The surface covered by this binder lies on an HNH nuclease domain-containing protein from Verrucomicrobiota. It takes in a loop with acidic and hydrophobic side chains, a neighbouring methionine and glutamate, and a helix whose nonpolar face runs toward lysines and an arginine.

Target sequence: MSESWISAKLRRLVQERAGNVCEYCLVSFVDFEVGFQIDHVIAEKHGGPTLDHNLCFTCMECNLAKGSDISTLVQGDLVRLFNPRIDFWGEHFILNGPTICSQTAAGAGTLRLLGINDPARVGLRKMLIKAGRYPNAQALRLIDRHA

Starting minibinder, 77 residues: MDKLERQVARQLRLLREAARRIGAERAGERAHVAIAKLFARYARDNAGGEIDEDEIYDKHFRLWERYKAVVRELKRQ

Folding the sequences together gives this model.
């Protein structure tokens, strides 16, 4: 792969900083056996550095759907995506049961582009809610973080 | 065994077979996607009917735990 190598130390920092949850959809690594990744918020192809302030922890679906994108169209306007390193989750989204709703254009674009509310993903979050596993304490910390 | 359970069991057999060729991680990722789609279809096909939503979720949880257990087993090999 042409992407820069990410050290084990840096991978641990990013995962631990996220509290083992996907920084977009808030599902926990412990509820999934595979697929979580360390991801560039601004992809390397767009000049994003391999440094802790440009890395995030993501589930498989969010990582694959985002790819290298850093913006998308929302009702015809080019809008940047939510950035876990500079934005507060609760300013852009509201968790409504298993559904994540947007409060900003950046949030709306992120939900659409990342497919966060695709039926299979909502279905898994419904299951986790019923089991008492979603949102977990670390997800709530991300939701409640403020400037 | 009902239809959803048979479909998931088939996915778990495919997971074990694929893991021998492409490893537990990659095989687990494929099975994750397939099983989540089966859950979404099952939920959609039974939505709006008189089916107990708690029963649907409990079945999904049991089947998801089986999937996770298989992946964990394969990672130890």
């Amino acid at each position: 792969m042409s992407e820069s190598w990410i050290s084990a130390k840096l991978r641990r920092l990013v995962q631990e900083r996220a509290g083992n949850v996907c920084e977009y959809c808030l599902v926990s690594f412990v509820d999934f056996e595979v697929g979580f990744q360390i991801d560039h918020v601004i992809a390397e192809k767009h000049g994003g550095p391999t440094l802790d302030h440009n890395l995030c922890f993501t589930c498989m679906e969010c990582n694959l759907a985002k790819g290298s994108d850093i913006s998308t169209l929302v009702q015809g306007d080019l809008v940047r995506l939510f950035n876990p390193r500079i934005d507060f989750w609760g300013e852009h989204f509201i968790l409504n049961g298993p559904t994540i709703c947007s409060q900003t254009a950046a949030g709306a674009g992120t939900l659409r582009l990342l497919g966060i509310n695709d039926p299979a993903r909502v279905g898994l979050r419904k299951m986790l809610i019923k089991a008492g596993r979603y949102p977990n304490a670390q997800a709530l910390r991300l939701i409640d973080r403020h400037a | 065994m009902d239809k959803l359970e048979r479909q998931v069991a088939r996915q778990l057999r495919l997971l074990r077979e694929a893991a021998r060729r492409i490893g537990a991680e990659r095989a687990g990722e494929r099975a994750h996607v397939a099983i989540a789609k089966l859950f979404a279809r099952y939920a959609r096909d039974n939505a709006g009917g008189e089916i107990d939503e708690d029963e649907i979720y409990d079945k999904h949880f049991r089947l998801w735990e089986r999937y996770k257990a298989v992946v964990r087993e394969l990672k130890r090999q």

The binder's second helix lay across target Val34, Met60 and Leu124, while its third ran from target Lys130 to Glu33. All structures and binding effects described here were predicted by computation, and none was measured. Each mutant was compared with the parent sequence, meaning the best design up to that point. Substitutions always refer to the binder.

The His60→Arg, Phe61→Met mutant was predicted to bind worse than the starting design. Arg60 only grazed target Met127, against which the histidine had rested. Met61 kept the phenylalanine's contacts with target Met127 and Ala131 but not Arg133. Binder Glu65 gained a salt bridge to target Arg133, while binder Lys75 lost its bridge to target Glu33. Poorer packing may have contributed, but the two substitutions could not be separated.

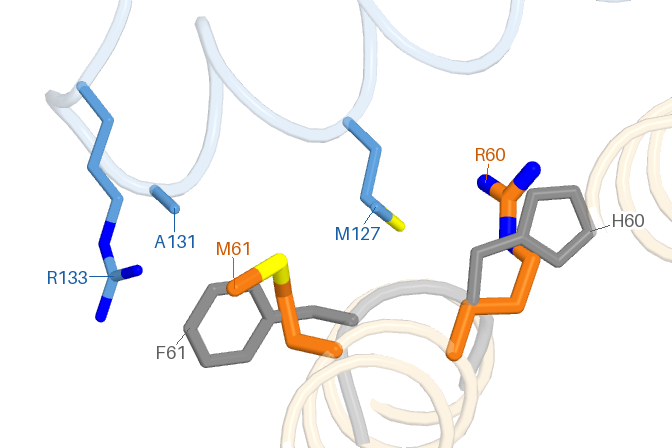
His60→Arg and Phe61→Met beside target Met127, Ala131 and Arg133, with old side chains gray, new ones orange and target residues blue. Each close-up shows one of several predicted models, with close polar atoms joined by dashes; only those that persist from model to model count as bonds in the text.

When Ala40→Met and Asp54→Met were introduced, the computed complex was much weaker, with no reliable binding arrangement. Ala40 had fitted against target Pro119 and Ala120, and Asp54 had formed a salt bridge with target Lys130. Methionine could have crowded the first site, and it removed the charge at the second.

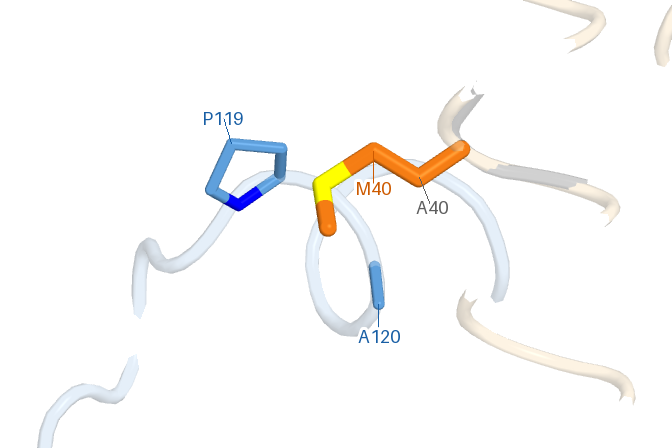
Ala40→Met, overlaid on the parent pose, near target Pro119 and Ala120.

With His32→Tyr and Lys68→Arg, predicted binding deteriorated sharply, and the binder's placement became uncertain. His32 had lain against target Phe32 and Met60 while hydrogen bonding to target Glu61. Lys68 had touched target Asp31 and Glu33, close to the like charge of target Arg133. Either larger replacement might have fitted poorly.

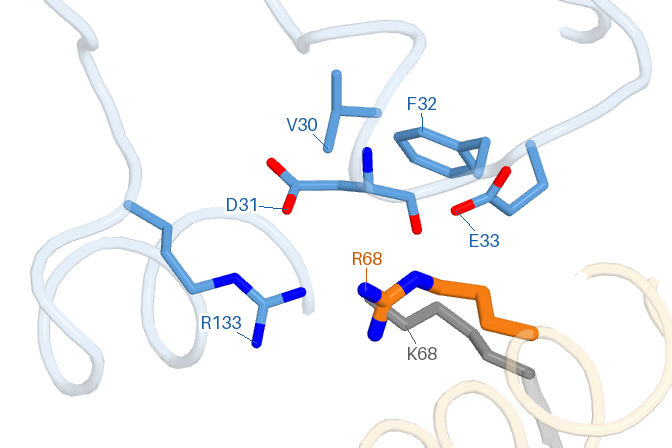
Lys68→Arg among target Val30, Asp31, Phe32, Glu33 and Arg133.

The Asp54→Glu, Lys68→Glu mutant probably bound far worse, as the model found no convincing pose. Position 54 kept its charge, with a longer reach toward target Lys130. Position 68 reversed its charge beside target Asp31 and Glu33, the more drastic change chemically, though this pair alone could not assign the cause.

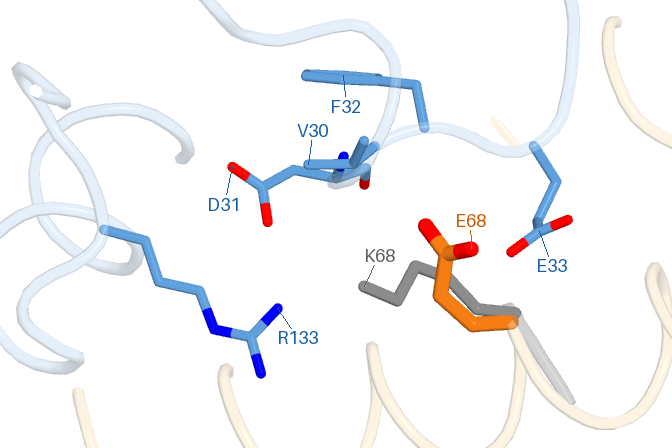
Lys68→Glu, overlaid on the parent pose, near the target's Val30 to Glu33 stretch and Arg133.

When Phe39→Val was introduced alone, the predicted complex was far weaker and had no well-defined geometry. The phenylalanine ring had rested on target Leu124. Valine is also hydrophobic, but it is shorter and less favourable in a helix, so lost reach or a less stable helix could account for the result.

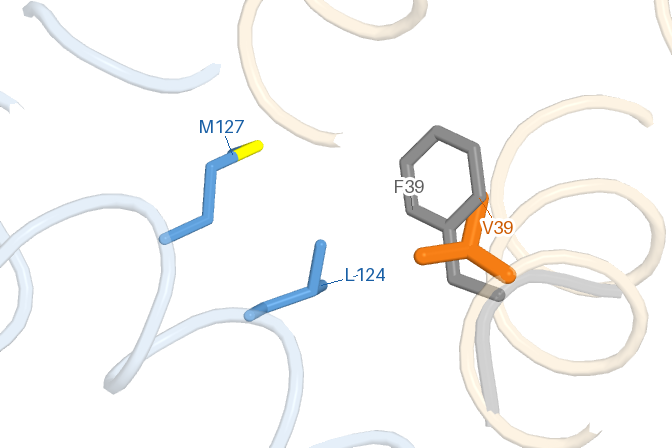
Phe39→Val, overlaid on the parent pose, near target Leu124 and Met127.

With Phe39→Trp and Ala40→Leu, computed binding fell steeply, leaving no dependable pose. Both substitutions added bulk where the parent met target Leu124, Pro119 and Ala120. Both mutants with a larger residue 40 had now fared badly, suggesting limited room there, although each carried another substitution.

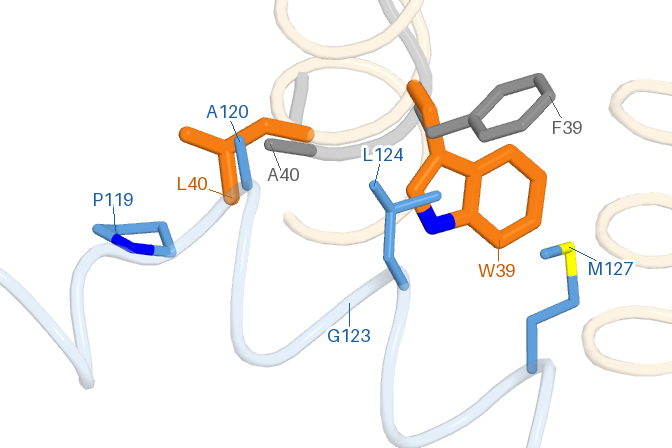
Phe39→Trp and Ala40→Leu, overlaid on the parent pose, near target Pro119, Ala120, Gly123, Leu124 and Met127.

The Tyr57→Trp, Trp64→Met mutant was expected to bind much worse and could not be placed with confidence. Tyr57 had lain along target Lys126 and Lys130. Trp64 had contacted target Phe32, Leu124 and Met127 and hydrogen bonded to the backbone of target Asp31. Methionine lacks both the broad ring and its hydrogen bond donor, though the bulkier residue 57 may also have mattered.

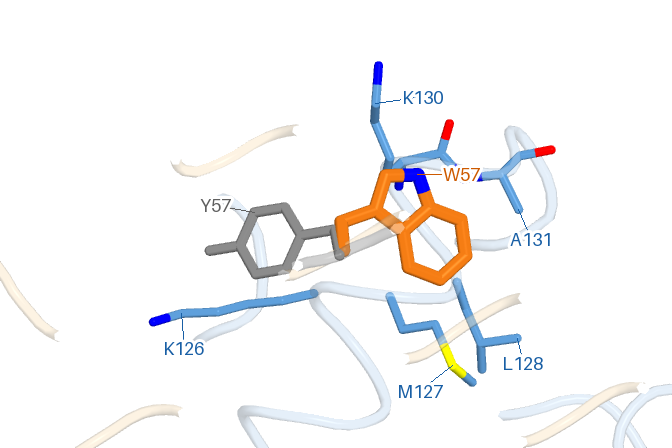
Tyr57→Trp, overlaid on the parent pose, near target Lys126, Met127, Leu128, Lys130 and Ala131.

When Phe39→Tyr and Arg72→Ile were introduced, the modelled complex was weaker. Tyr39 made no lasting contact where phenylalanine had met target Leu124. Ile72 still touched target Glu33 but could not form arginine's salt bridge. Binder Lys68 and Val71 also lost contact with that glutamate, and a new hydrogen bond from Lys68 to the backbone of target Val30 evidently did not compensate.

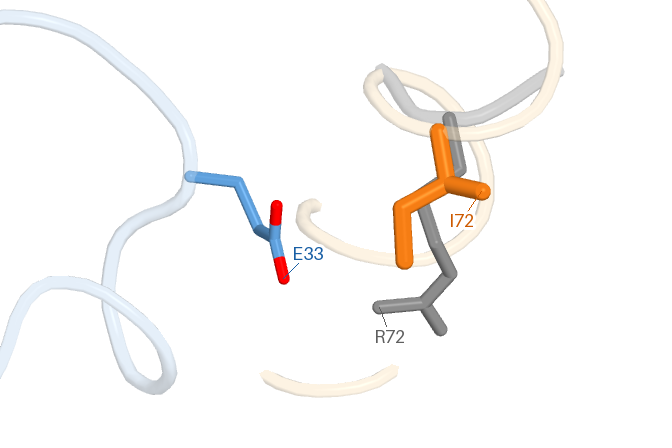
Arg72→Ile beside target Glu33.

With Lys75→Glu alone, predicted binding worsened greatly, and no trustworthy pose remained. The lysine had formed a salt bridge with target Glu33 and a hydrogen bond to its backbone. Glutamate could supply neither, and presumably repelled the target's carboxylate.

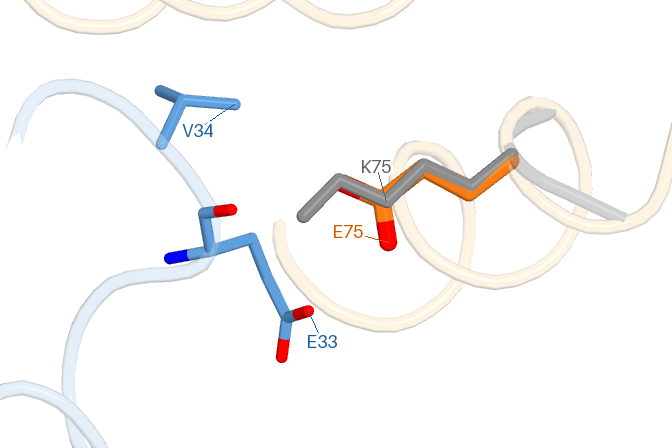
Lys75→Glu, overlaid on the parent pose, near target Glu33 and Val34.

The single mutant Lys68→Glu was predicted to bind far worse, again without a settled pose. This substitution was therefore damaging even without Asp54→Glu. Although it removed a positive charge near target Arg133, the acidic target residues Asp31 and Glu33 apparently mattered more at this position.

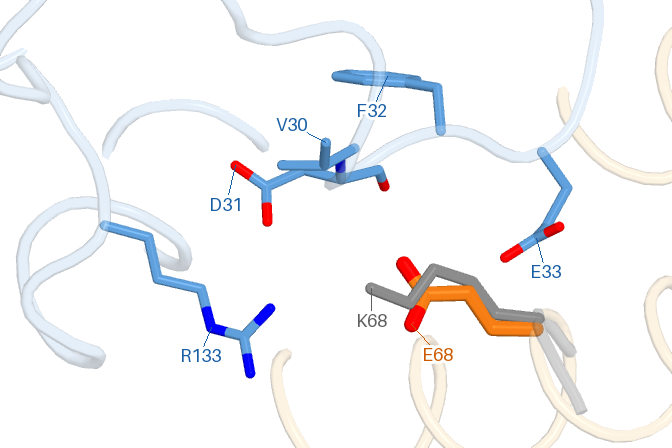
Lys68→Glu alone, overlaid on the parent pose, near the target's Val30 to Glu33 stretch and Arg133.

When Phe61→Glu was introduced, the predicted complex was much tighter, and this mutant became the parent sequence. Phenylalanine had lain against target Met127, Ala131 and Arg133. Glutamate kept the Ala131 contact and formed a salt bridge with Arg133. Binder Glu65 also bridged to that arginine, and binder Glu53 reached target Lys130. An acid seemed to suit this basic edge better than a nonpolar group, consistent with the earlier mutant carrying methionine here.

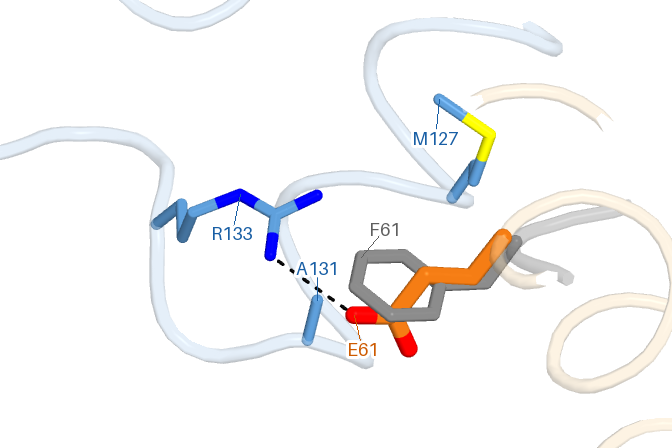
Phe61→Glu beside target Met127, Ala131 and Arg133.

With His32→Val, computed binding dropped far below that of the new parent, and the pose became unreliable. Histidine had contacted target Phe32, Met60 and Glu61, hydrogen bonding to the glutamate. Valine offered neither a ring nor a polar group, and the site may need both.

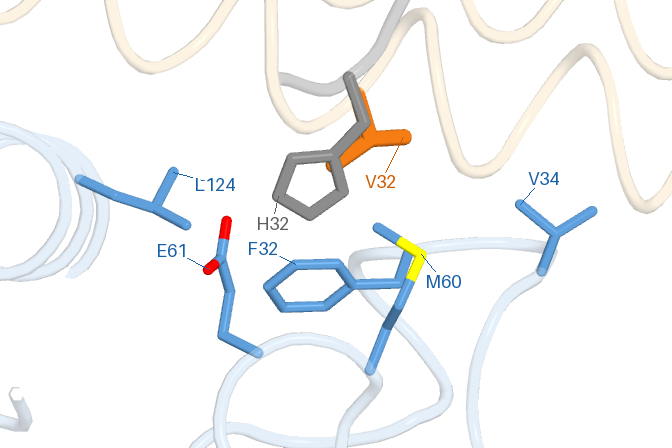
His32→Val among target Phe32, Val34, Met60, Glu61 and Leu124.

The Glu29→Asp, Val33→Met mutant probably bound much worse, with no credible placement in the model. Glu29 had stretched across target Val34, Gly35 and Met60, whereas binder Val33 had only brushed Met60. Shortening the first could have cost packing, and lengthening the second could have caused crowding.

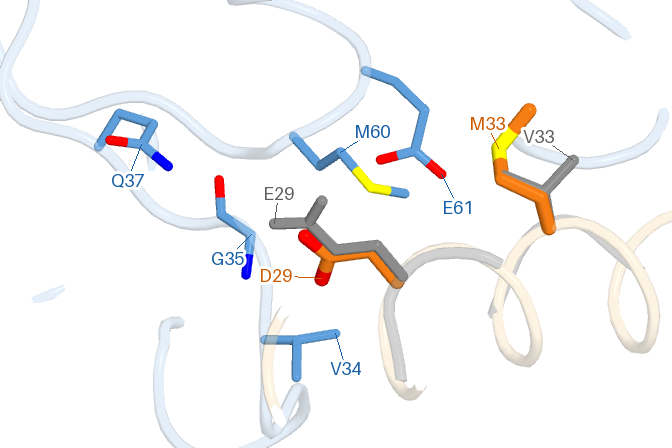
Glu29→Asp and Val33→Met, overlaid on the parent pose, near target Val34, Gly35, Gln37, Met60 and Glu61.

When Arg72→Tyr and Lys75→Arg were introduced, the computed complex was far weaker and its geometry uncertain. In the parent, Arg72 had formed a salt bridge with target Glu33, and Lys75 had hydrogen bonded to that residue's backbone. Tyrosine removed a positive charge, while arginine kept one in a different shape. Either could have disturbed the hold on the loop.

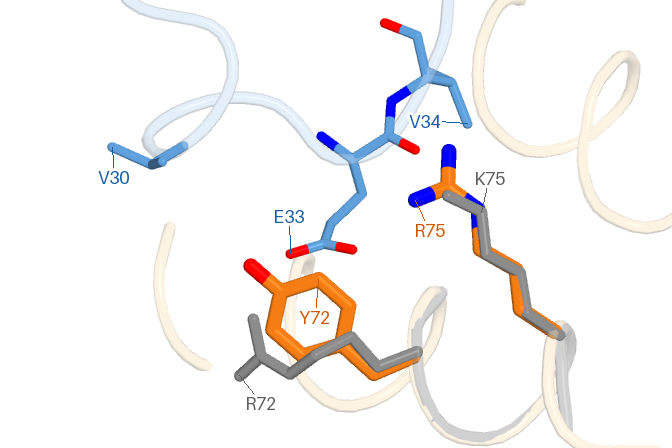
Arg72→Tyr and Lys75→Arg, overlaid on the parent pose, near target Val30, Glu33 and Val34.

With Arg26→Glu and His60→Ile, predicted binding improved, and both substitutions joined Phe61→Glu in the parent sequence. Residue 26 had no persistent target contact before or after, and Ile60 rested on target Met127 as histidine had. The contacts thus left the gain unexplained. Isoleucine may be a better nonpolar partner for methionine, but the charge reversal could also have contributed.

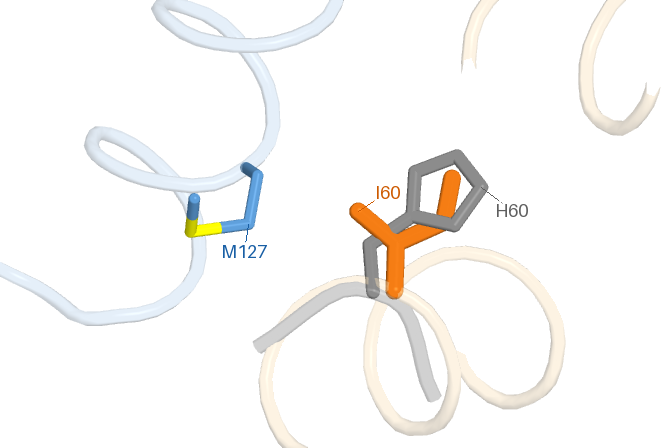
His60→Ile beside target Met127.

The Glu29→Val, Arg72→Lys mutant was predicted to bind worse than this updated parent. Val29 retained target Val34 and Met60 but lost Gly35. Lys72 touched target Glu33 without arginine's salt bridge, and binder Lys75 lost its bridge too. Keeping the charge at position 72 had not preserved the interaction, although either substitution might have caused the decline.

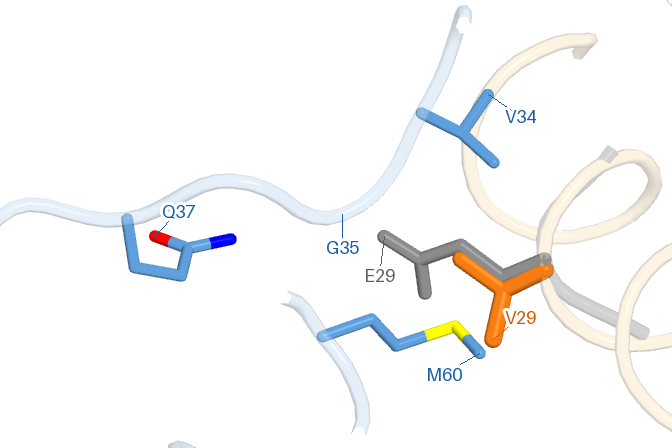
Glu29→Val near target Val34, Gly35, Gln37 and Met60.

When His32→Phe and Lys75→Tyr were introduced, the modelled complex was much weaker, with no secure pose. Phenylalanine kept a ring beside target Phe32 and Met60 but could not hydrogen bond to target Glu61. Tyrosine removed the charge that had paired with target Glu33. Both losses were plausible causes.

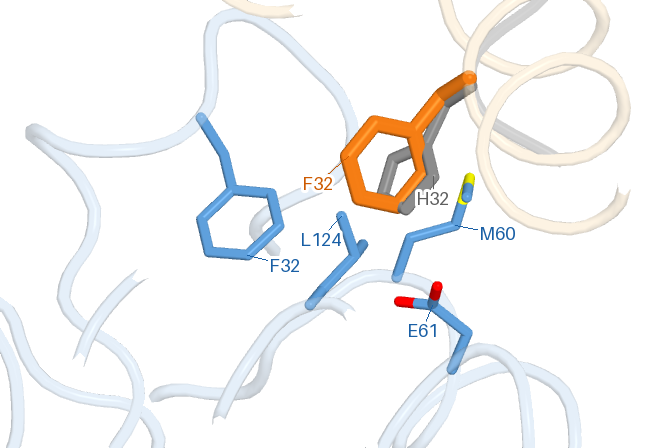
His32→Phe, overlaid on the parent pose, near target Phe32, Met60, Glu61 and Leu124.

With Glu53→His and Val71→His, predicted binding deteriorated severely, and the binder could not be positioned reliably. In this parent, Glu53 had formed salt bridges with target Lys126 and Lys130, and Val71 had sat against target Glu33. Histidine removed the negative charge at one end of the interface and added bulk at the other.

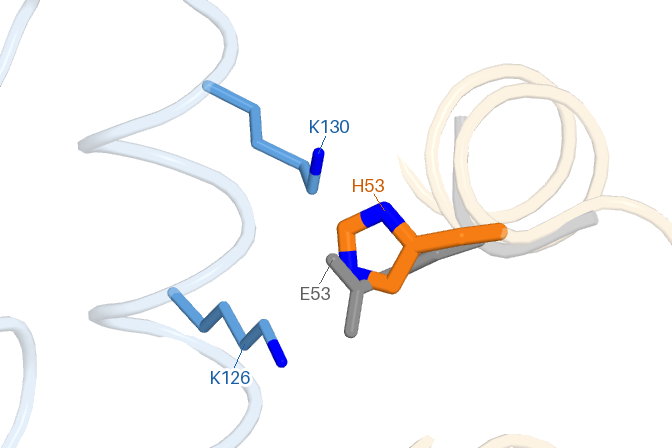
Glu53→His, overlaid on the parent pose, near target Lys126 and Lys130.

The best design overall carried Arg26→Glu, His60→Ile and Phe61→Glu. It was predicted to bind far better than the starting design, with a confidently modelled interface.

Final sequence: MDKLERQVARQLRLLREAARRIGAEEAGERAHVAIAKLFARYARDNAGGEIDEDEIYDKIERLWERYKAVVRELKRQ

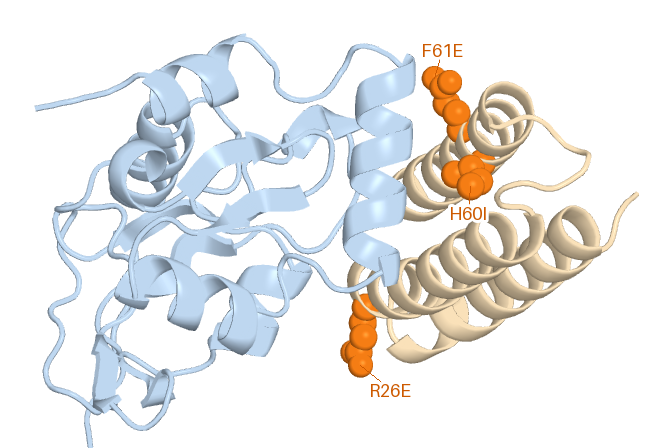
The final complex, with the target pale blue, the binder pale orange and side chains that differ from the start as orange spheres.

The predictions favored a nonpolar centre with opposite charges at its ends. In the centre, binder Phe39, Ile60 and Trp64 covered target Leu124 and Met127, small Ala40 fitted against target Pro119 and Ala120, and Tyr57 lay along the target's lysines. Binder His32 combined ring packing with a hydrogen bond to target Glu61, and the long Glu29 side chain spanned target Val34 to Met60.

At the target's acidic loop, the models preferred binder Lys68, Arg72 and Lys75 around Glu33. At the basic end, they preferred binder Glu53 and Asp54 facing target Lys126 and Lys130, and glutamate at binder position 61. That glutamate touched only target Met127 in the final model, so its salt bridge to Arg133 was a tentative explanation for the gain.

The clearest things to avoid, each predicted from a single substitution, were glutamate at binder position 68 or 75 and valine at 32 or 39. Paired substitutions also argued, less directly, against enlarging Ala40, shortening Glu29 or replacing Glu53, Trp64 or Arg72.